Recognition of a clostridial PTS subunit IIB by a helical minibinder

The target is subunit IIB of a PTS mannose/fructose/sorbose transporter from an unclassified Clostridium. Its site is a largely helical surface where hydrophobic side chains lie among charged ones. All structures and binding outcomes here are predictions, with no experimental measurement behind them.

Target sequence: MGKIALCRVDYRLAHGQVAFTWVRALNAKKIVIFDNEVAKDKLSLKIMQTGMKGTKVVAYPIEKGVQEYMETKFGPGNIIVIFRNVENAYKAYQLGFKFNHLNVAQVPMEEGRRHVVATICLNDKEMEMLTELHNDGVDVYNHQTITDTKNSYETILKIMTK

Starting binder, 92 residues: MDDFDFELMNEEEVKEEFKNLNEHAYRRMSDYMIDMMDEIDEYGEEEYRDVSEKFFRFLELILKELERRGKPEYRGLIREIRRFLRKWRERQ

Modelled complex:
């Protein structure tokens, strides 16, 4: 029986810390990406897959990913779910993928966003989405690497409302 | 191939993917490839040993297609793949 060991927002998807740290730390069997663009990007998925040993990388359009979870629970073993951004995580949640935690690990600077902590920048709409998840009982936090400081939802909110 | 039974794209499949590769998709692919190569270089020799030989073979296929198409915007990625593969071969 599979277990969702980590739900992570990371614009790099299955690269960097996911590929070399979290997969090992969690003994992950599979990485599942919910992203409408990456799901049809065979070259990028092949690159991610060939960079892994012993861990399968799959991607789904968001609605199909939720359906696949309902049907299969993504199979046996520990599962890492990755969203490219906060909006994708929020959409998946609203469609029925009810995770109990969300690690907002890497969100780059873009127009309309402002700096929050070292690895994430957010706009007001993204913060509203995180607050809705938090109010529904989701443990929202920022934790880039295992050895880094973990930043709580309360810390993120405080910075965003200054 | 331990738990991951996976066929590499062949040369024709790579060519087909490049036919429909718009600028946005190219930048995404390029960023992923550069990021992965840099991580392998930076995190050191031990992490390097875990990388599938299929990754290096796939880089060779991508490089061949980038060189065949020869677009100016491919120059940076071509240079990085060549540097990385040369470094890998020297360690063999």
């Amino acid at each position: 029986m599979g277990k969702i060991a980590l739900c992570r927002v990371d614009y790099r998807l299955a690269h960097g810390q996911v590929a070399f740290t979290w997969v090992r730390a969690l003994n992950a069997k599979k990485i599942v990406i919910f992203d409408n663009e990456v799901a049809k990007d065979k070259l990028s998925l092949k690159i991610m897959q060939t960079g892994m040993k012993g861990t399968k990388v799959v991607a789904y359009p968001i609605e199909k990913g939720v359906q696949e979870y309902m049907e299969t629970k993504f199979g046996p073993g520990n599962i890492i779910v990755i969203f490219r951004n906060v909006e994708n995580a929020y959409k998946a949640y609203q469609l029925g993928f009810k995770f109990n935690h969300l690690n907002v690990a890497q969100v780059p600077m873009e127009e309309g966003r402002r700096h929050v902590v070292a690895t994430i920048c957010l706009n007001d709409k993204e913060m509203e989405m995180l607050t809705e998840l938090h109010n529904d009982g989701v443990d929202v936090y920022n934790h880039q690497t295992i050895t880094d400081t973990k930043n709580s939802y309360e810390t993120i909110l405080k910075i965003m409302t200054k | 191939m331990d738990d991951f039974d996976f066929e590499l794209m062949n040369e024709e499949e790579v060519k087909e993917e490049f036919k429909n590769l718009n600028e946005h998709a190219y930048r995404r692919m390029s960023d992923y490839m550069i990021d992965m190569m840099d991580e392998i270089d930076e995190y050191g020799e031990e992490e390097y040993r875990d990388v599938s030989e299929k990754f290096f073979r796939f880089l060779e296929l991508i490089l061949k297609e980038l060189e065949r198409r020869g677009k100016p915007e491919y120059r940076g990625l071509i240079r990085e793949i060549r540097r990385f593969l040369r470094k890998w071969r020297e360690r063999q």

One target helix presents Lys42, Leu43, Lys46, Ile47 and Thr50, and another presents Phe20 and Arg24. The binder meets them with its N-terminal loop and three helices. Each mutant is compared with the parent, the best design up to that point, and all mutations are in the binder.

The first mutant is p.Phe4Thr/p.Met29Trp; its predicted classification is strongly affinity-reducing. In the parent, Phe4 lies against target Lys56, and Met29, on helix 2, against target Leu43. The mutant has no reliable bound pose. Threonine offers less surface and tryptophan may crowd Leu43, but the two effects cannot be separated.

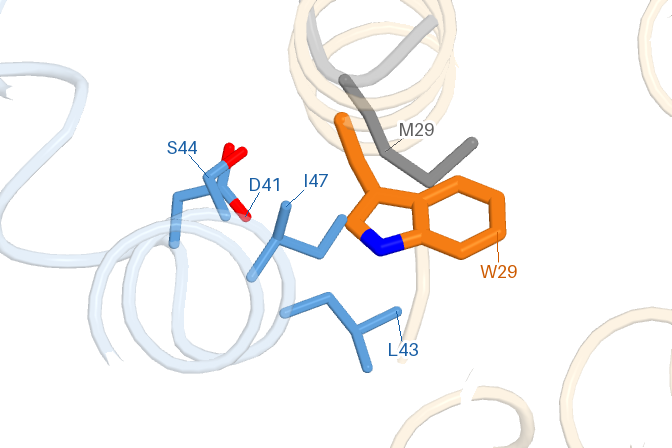
Position 29 in p.Met29Trp, with the old side chain gray, the new one orange, and target Asp41, Leu43, Ser44 and Ile47 blue. Throughout, dashed lines are the polar contacts of just the one model drawn; the text goes by what most predictions agree on, which may be fewer bonds.

The p.Leu21Phe variant is predicted to bind the target more weakly. Leu21, in the loop before helix 2, only grazes target Leu43, and with phenylalanine the binder cannot be placed with confidence. Extra hydrophobic bulk alone does not seem to help here.

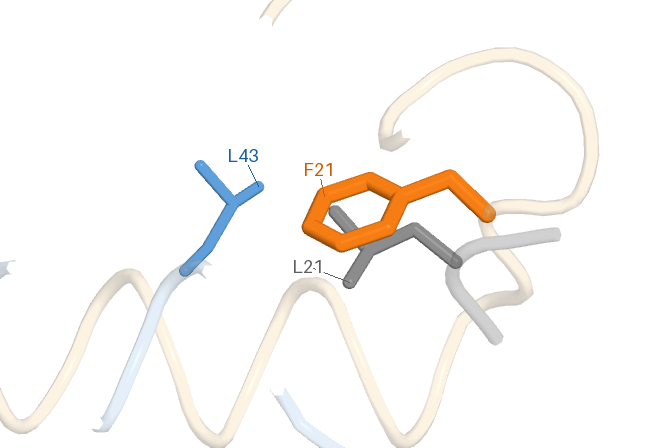
The p.Leu21Phe mutation beside target Leu43.

The sequence containing p.Leu8Glu/p.Glu23Ala is expected to bind more tightly. Loop residue 8 trades a glancing contact with target Thr50 for one with Lys46, while residue 23 has no steady contact in either form. Binder Asp5 gains a salt bridge to target Lys56 and Leu21 settles on target Leu43, although binder Phe6 and Tyr32 leave target Lys46 and His15, respectively. An acid near a lysine is plausibly favorable, but neither mutation is tested alone. This mutant becomes the parent.

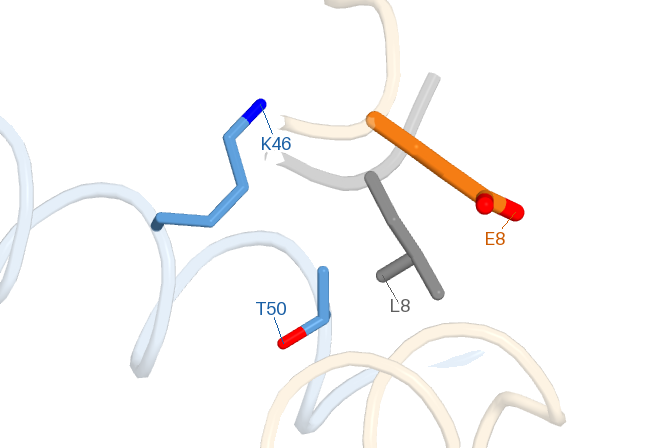
The p.Leu8Glu mutation with target Lys46 and Thr50.

For p.Tyr32Phe/p.Met36Ile, the computed classification is strongly affinity-reducing. On the parent's helix 2, Tyr32 packs against target Leu13, Ser44, Ile47 and Met48, and Met36 covers target Gly51. No dependable pose remains. Losing the hydroxyl could matter, as could replacing a long, flexible side chain with a short, branched one.

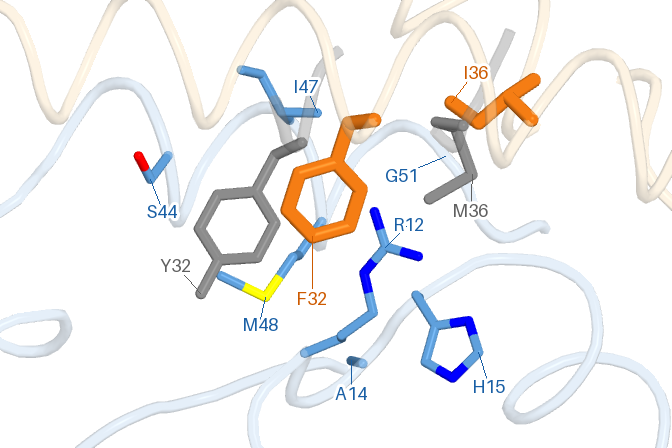
The p.Tyr32Phe/p.Met36Ile variant laid onto the parent's pose, near target His15, Ser44, Ile47, Met48 and Gly51.

All told, p.Glu7Asp/p.Arg49Asn is modelled as binding more weakly. Loop residue 7 keeps its backbone hydrogen bond to target Lys46, and residue 49, on helix 3, loses only a marginal contact with target Lys53. These small changes do not explain the result.

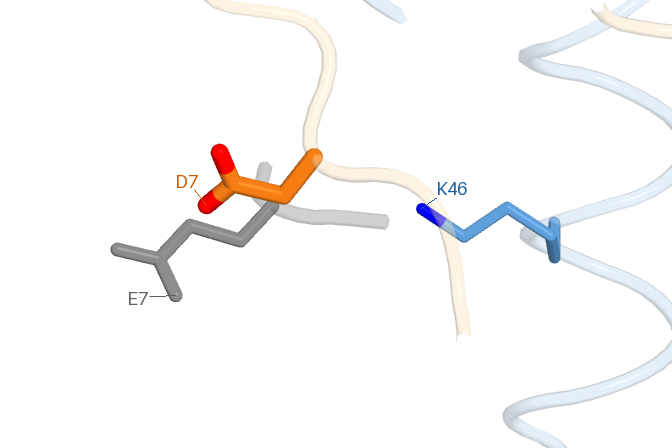
The p.Glu7Asp mutation beside target Lys46.

The sequence containing p.Met9Leu/p.Met33Leu/p.Met36Phe/p.Arg49Glu is predicted to bind more loosely. Leu9 keeps target Lys46 but no longer reaches Leu43. Leu33 still packs on target Ile47, Phe36 adds target Phe20 to its Gly51 contact, and Glu49 finds no partner. Binder Tyr32 moves from target Ser44 toward Ala14 and His15, and the Asp5 salt bridge disappears. Poorer anchoring of the N-terminal loop may outweigh the new aromatic contact.

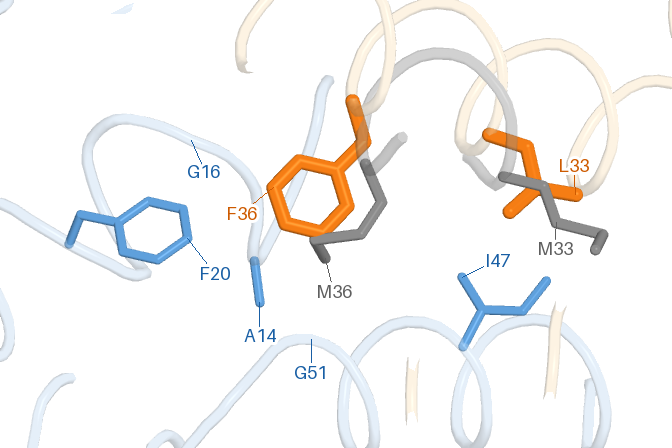
The p.Met36Phe and p.Met33Leu mutations near target Phe20, Ile47 and Gly51.

Mutant p.Phe55Ser has a predicted classification of strongly affinity-reducing. Phe55, on helix 3, rests on target Thr50, whereas serine makes no lasting contact. The pose shifts, with binder Glu39 and Ile40 gaining target Phe20 and Glu45 gaining target Arg24. Meanwhile, binder Glu7 loses target Lys46 and Glu17 loses target Lys42. The large ring probably helps seat the whole binder, a job that a small polar residue cannot do.

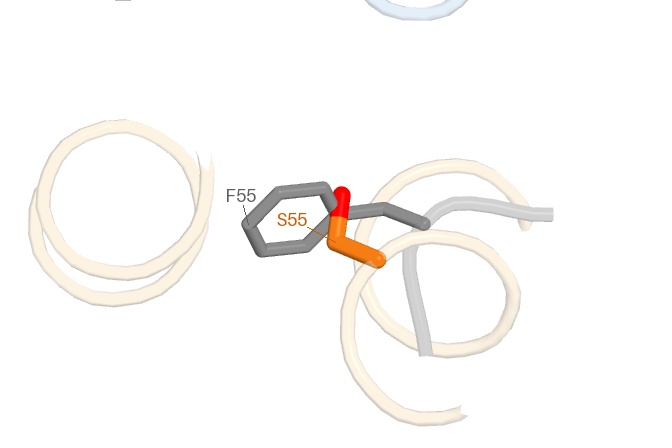
The p.Phe55Ser mutation with the parent laid onto the mutant's pose; no target residue is close enough to be drawn.

The p.Met1Glu/p.Asp2Tyr/p.Arg28Leu/p.Glu39Asp variant is expected to bind far more weakly. Residue 1 stays free, and Tyr2 finds target Ala39, Tyr60 and Pro61. On helix 2, Leu28 packs on target Ser44 and Met48, giving up arginine's salt bridge to Asp41 along with its unfavorable proximity to Arg84. Asp39 merely brushes target Phe20 and Thr21, where glutamate packed on Gly16 and Gln17 and hydrogen-bonded to the latter's backbone. The binder shifts, and its Met9 and Phe18 leave target Leu43, a loss the new contacts apparently cannot offset.

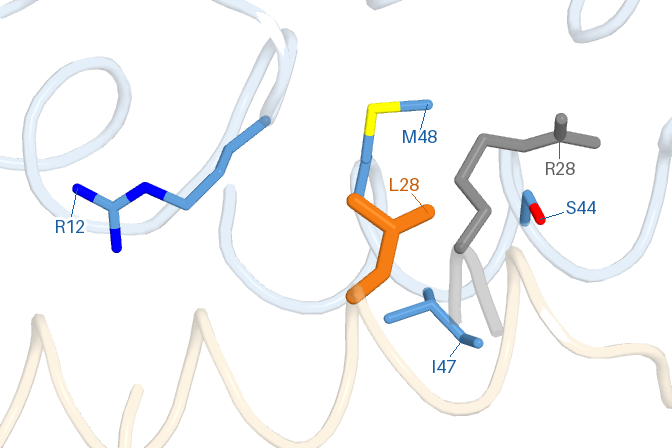
The p.Arg28Leu mutation near target Arg12, Ser44, Ile47 and Met48, with the parent laid onto the mutant's pose.

The sequence containing p.Glu17Tyr/p.Glu47Arg is computed to bind far more loosely. In the parent, Glu17 on helix 1 pairs with target Lys42 and packs on Leu43, while Glu47, in the loop before helix 3, pairs with target Arg24. The mutant lacks a credible pose. Both acids are gone and one is now a like charge, so damaged electrostatic complementarity is a likely cause.

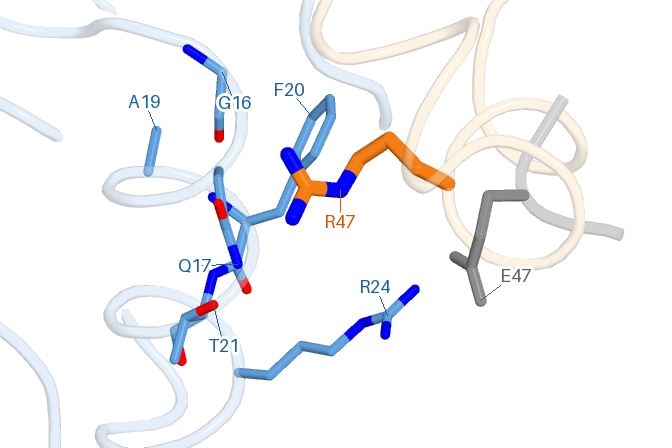
The p.Glu47Arg mutation laid onto the parent's pose, near target Ala19, Phe20 and Arg24.

For p.Phe4Arg/p.Phe6Met/p.Met36Thr/p.Glu47Gln, the predicted classification is affinity-reducing. Arg4, Thr36 and Gln47 lose the parent's contacts with target Lys56, Gly51 and Arg24, respectively. Residue 6 exchanges packing on target Gln49 for a backbone hydrogen bond to Lys46. Glutamine has the shape of glutamate without its charge, which fits the loss of Arg24, but the penalty may be shared.

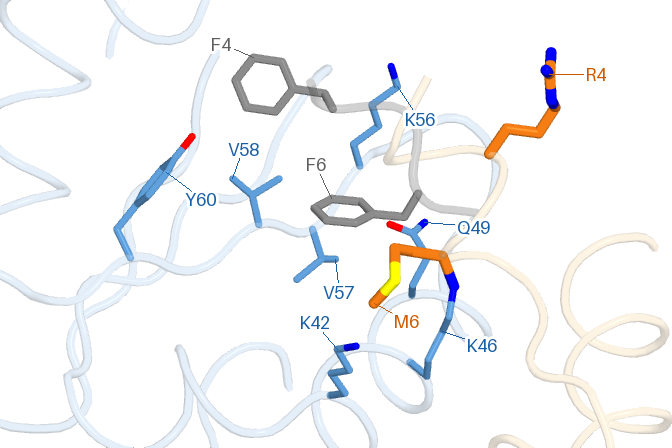
The p.Phe6Met and p.Phe4Arg mutations near target Lys46, Gln49 and Lys56.

All told, p.Asp5Leu/p.Leu21Tyr/p.Glu45Leu/p.Ser52Ala is predicted to bind more strongly. Where Leu21 packed on target Leu43, Tyr21 packs on both Asp41 and Leu43 and hydrogen-bonds to Asp41 and the Leu43 backbone. Loop residue 45, previously unengaged, now lays a leucine on target Phe20. Leu5 forfeits the bridge to target Lys56, and residue 52 stays out of contact. As the pose shifts, binder Tyr32 gains a hydrogen bond to the target's Ala14 backbone and Arg28 lets go of target Asp41. The contrast with phenylalanine at 21 suggests a role for the hydroxyl, though the other mutations could contribute. All four pass into the new parent.

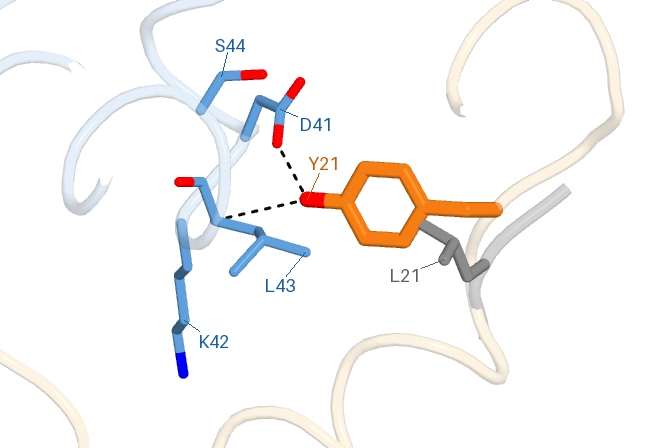
The p.Leu21Tyr mutation with target Asp41, Lys42, Leu43 and Ser44.

The sequence containing p.Met37Ile/p.Glu39Tyr is expected to bind more loosely. Residue 37 stays off the target, and Tyr39 packs on target Phe20 as glutamate did. Binder Phe55 picks up target Gly51 and Val51 loses it, while binder Tyr32 and Tyr48 lose hydrogen bonds to target His15 and Ala19, respectively. The mutations may disturb neighboring contacts without adding much of their own.

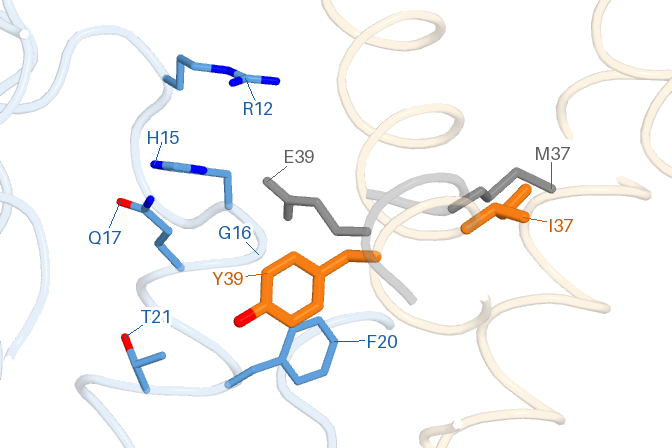
The p.Glu39Tyr and p.Met37Ile mutations near target Gly16, Gln17 and Phe20.

Mutant p.Glu8Asp has a computed classification of affinity-enhancing. Glutamate only skims target Lys46, but aspartate forms a salt bridge with it, and binder Phe58 gains packing on target Leu43. With the charge unchanged, the shorter side chain presumably positions the carboxylate better. Asp8 is carried forward.

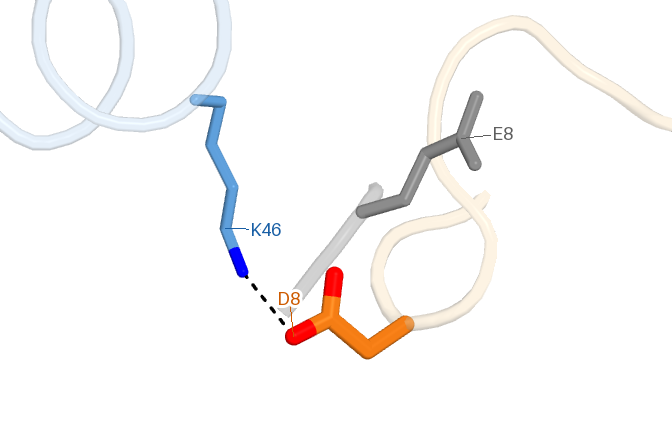
The p.Glu8Asp mutation beside target Lys46, with the parent laid onto the mutant's pose.

The p.Tyr32Phe/p.Glu39Tyr variant is predicted to bind more weakly. Phe32 keeps packing on target Ala14, Ile47 and Met48 but loses the hydrogen bond to the Ala14 backbone and all contact with His15. Tyr39 touches target Gln17 as well as Phe20, and binder Tyr48 again loses target Ala19. The hydroxyl at 32 looks useful, but Tyr39 also appeared in an earlier setback and may share responsibility.

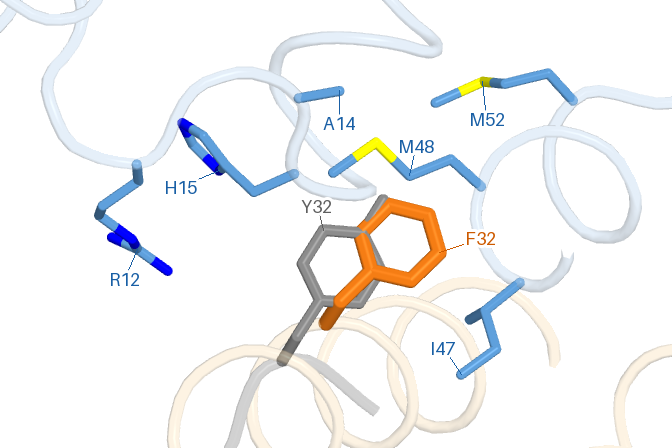
The p.Tyr32Phe mutation among target Ala14, His15, Ile47 and Met48.

The sequence containing p.Leu5Asn/p.Asp8Glu/p.Glu47Ala/p.Phe58Met is modelled as binding far more loosely. Leu5 has little to lose at target Thr50, but the parent's Asp8 pairs with target Lys46, Glu47 with target Arg24, and Phe58 covers target Leu43 and Ile47. No convincing pose survives. Glu8 is already known to be less favored, and altering two further anchors probably compounds the loss.

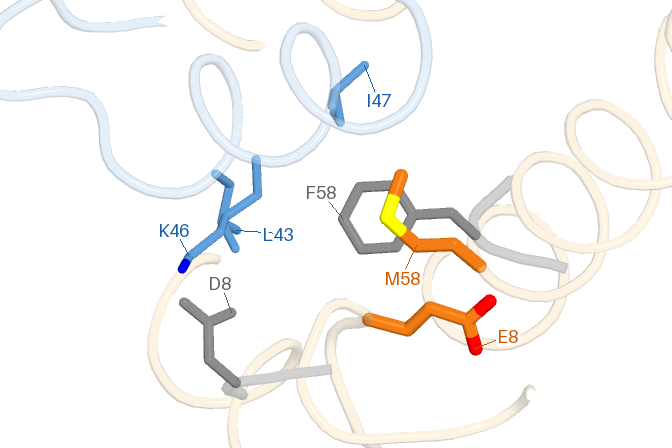
The p.Phe58Met and p.Asp8Glu mutations laid onto the parent's pose, near target Leu43, Lys46 and Ile47.

For p.Lys64Glu, the predicted classification is affinity-reducing. Neither side chain at this helix 3 position steadily touches the target, yet the N-terminal loop rearranges. Binder Phe4 and Phe6 gain packing, while Asp8 loses target Lys46 and Met9 loses target Lys42 and Leu43. The effect seems indirect, and the contacts do not reveal how it arises.

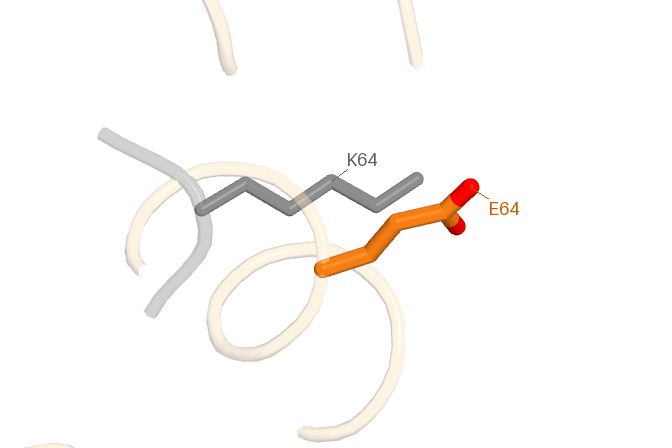
The p.Lys64Glu mutation, with no target residue close enough to be drawn.

All told, p.Phe6Met/p.Asp8Glu/p.Met33Gln/p.Glu39Gln is expected to bind far more weakly. In the parent, Phe6 and Asp8 both hold target Lys46, Met33 packs on target Ile47, and Glu39 on target Phe20. The mutant cannot be reliably positioned. A polar amide against Ile47 and a looser hold on Lys46 are both plausible causes.

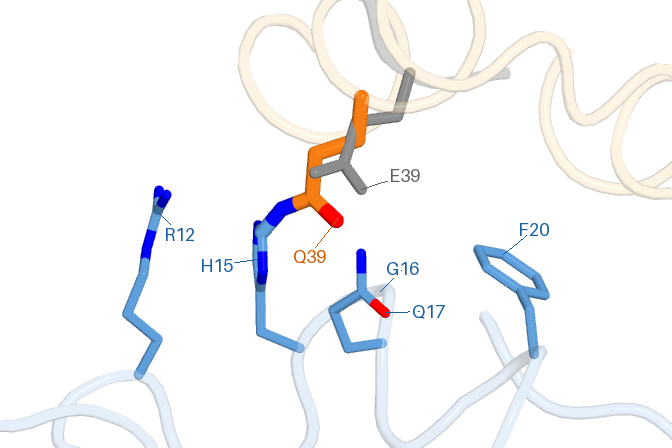
The p.Glu39Gln mutation near target Arg12, Gly16, Gln17 and Phe20.

The best design is therefore the p.Glu8Asp mutant, which differs from the start by p.Asp5Leu/p.Leu8Asp/p.Leu21Tyr/p.Glu23Ala/p.Glu45Leu/p.Ser52Ala. It is predicted to bind far better than the starting binder, through a confidently modelled interface.

Final binder: MDDFLFEDMNEEEVKEEFKNYNAHAYRRMSDYMIDMMDEIDEYGLEEYRDVAEKFFRFLELILKELERRGKPEYRGLIREIRRFLRKWRERQ

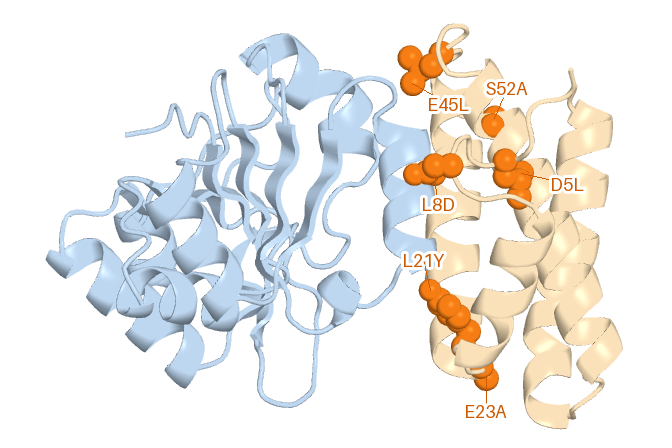
The final complex, with the target pale blue, the binder pale orange, and side chains that differ from the start as orange spheres.

The predictions favor a broad hydrophobic cover over target Leu43, Ile47 and Thr50, supplied by binder Met9, Phe18, Met29, Met33, Phe55 and Phe58, with the large side chain at 55 the most clearly supported. Target Phe20 takes a second cluster that includes binder Met36, Ile40 and Leu45. Tyrosines suit binder positions 21, 32 and 48, where they combine packing with hydrogen bonds to target Asp41, Ala14 and Ala19, respectively.

Around this core, the favored design matches charges. Binder Asp8, preferred over glutamate, meets target Lys46, Glu17 meets Lys42, Asp35 meets Arg12, Glu47 meets Arg24, Asp50 meets Lys53, and Arg28 meets Glu37. The predictions disfavor serine at binder position 55, phenylalanine at 21 and glutamate at 64. Removing the acid at 47 or replacing Tyr32, Met36 or Glu39 also looks unpromising, although each was tried only alongside other mutations.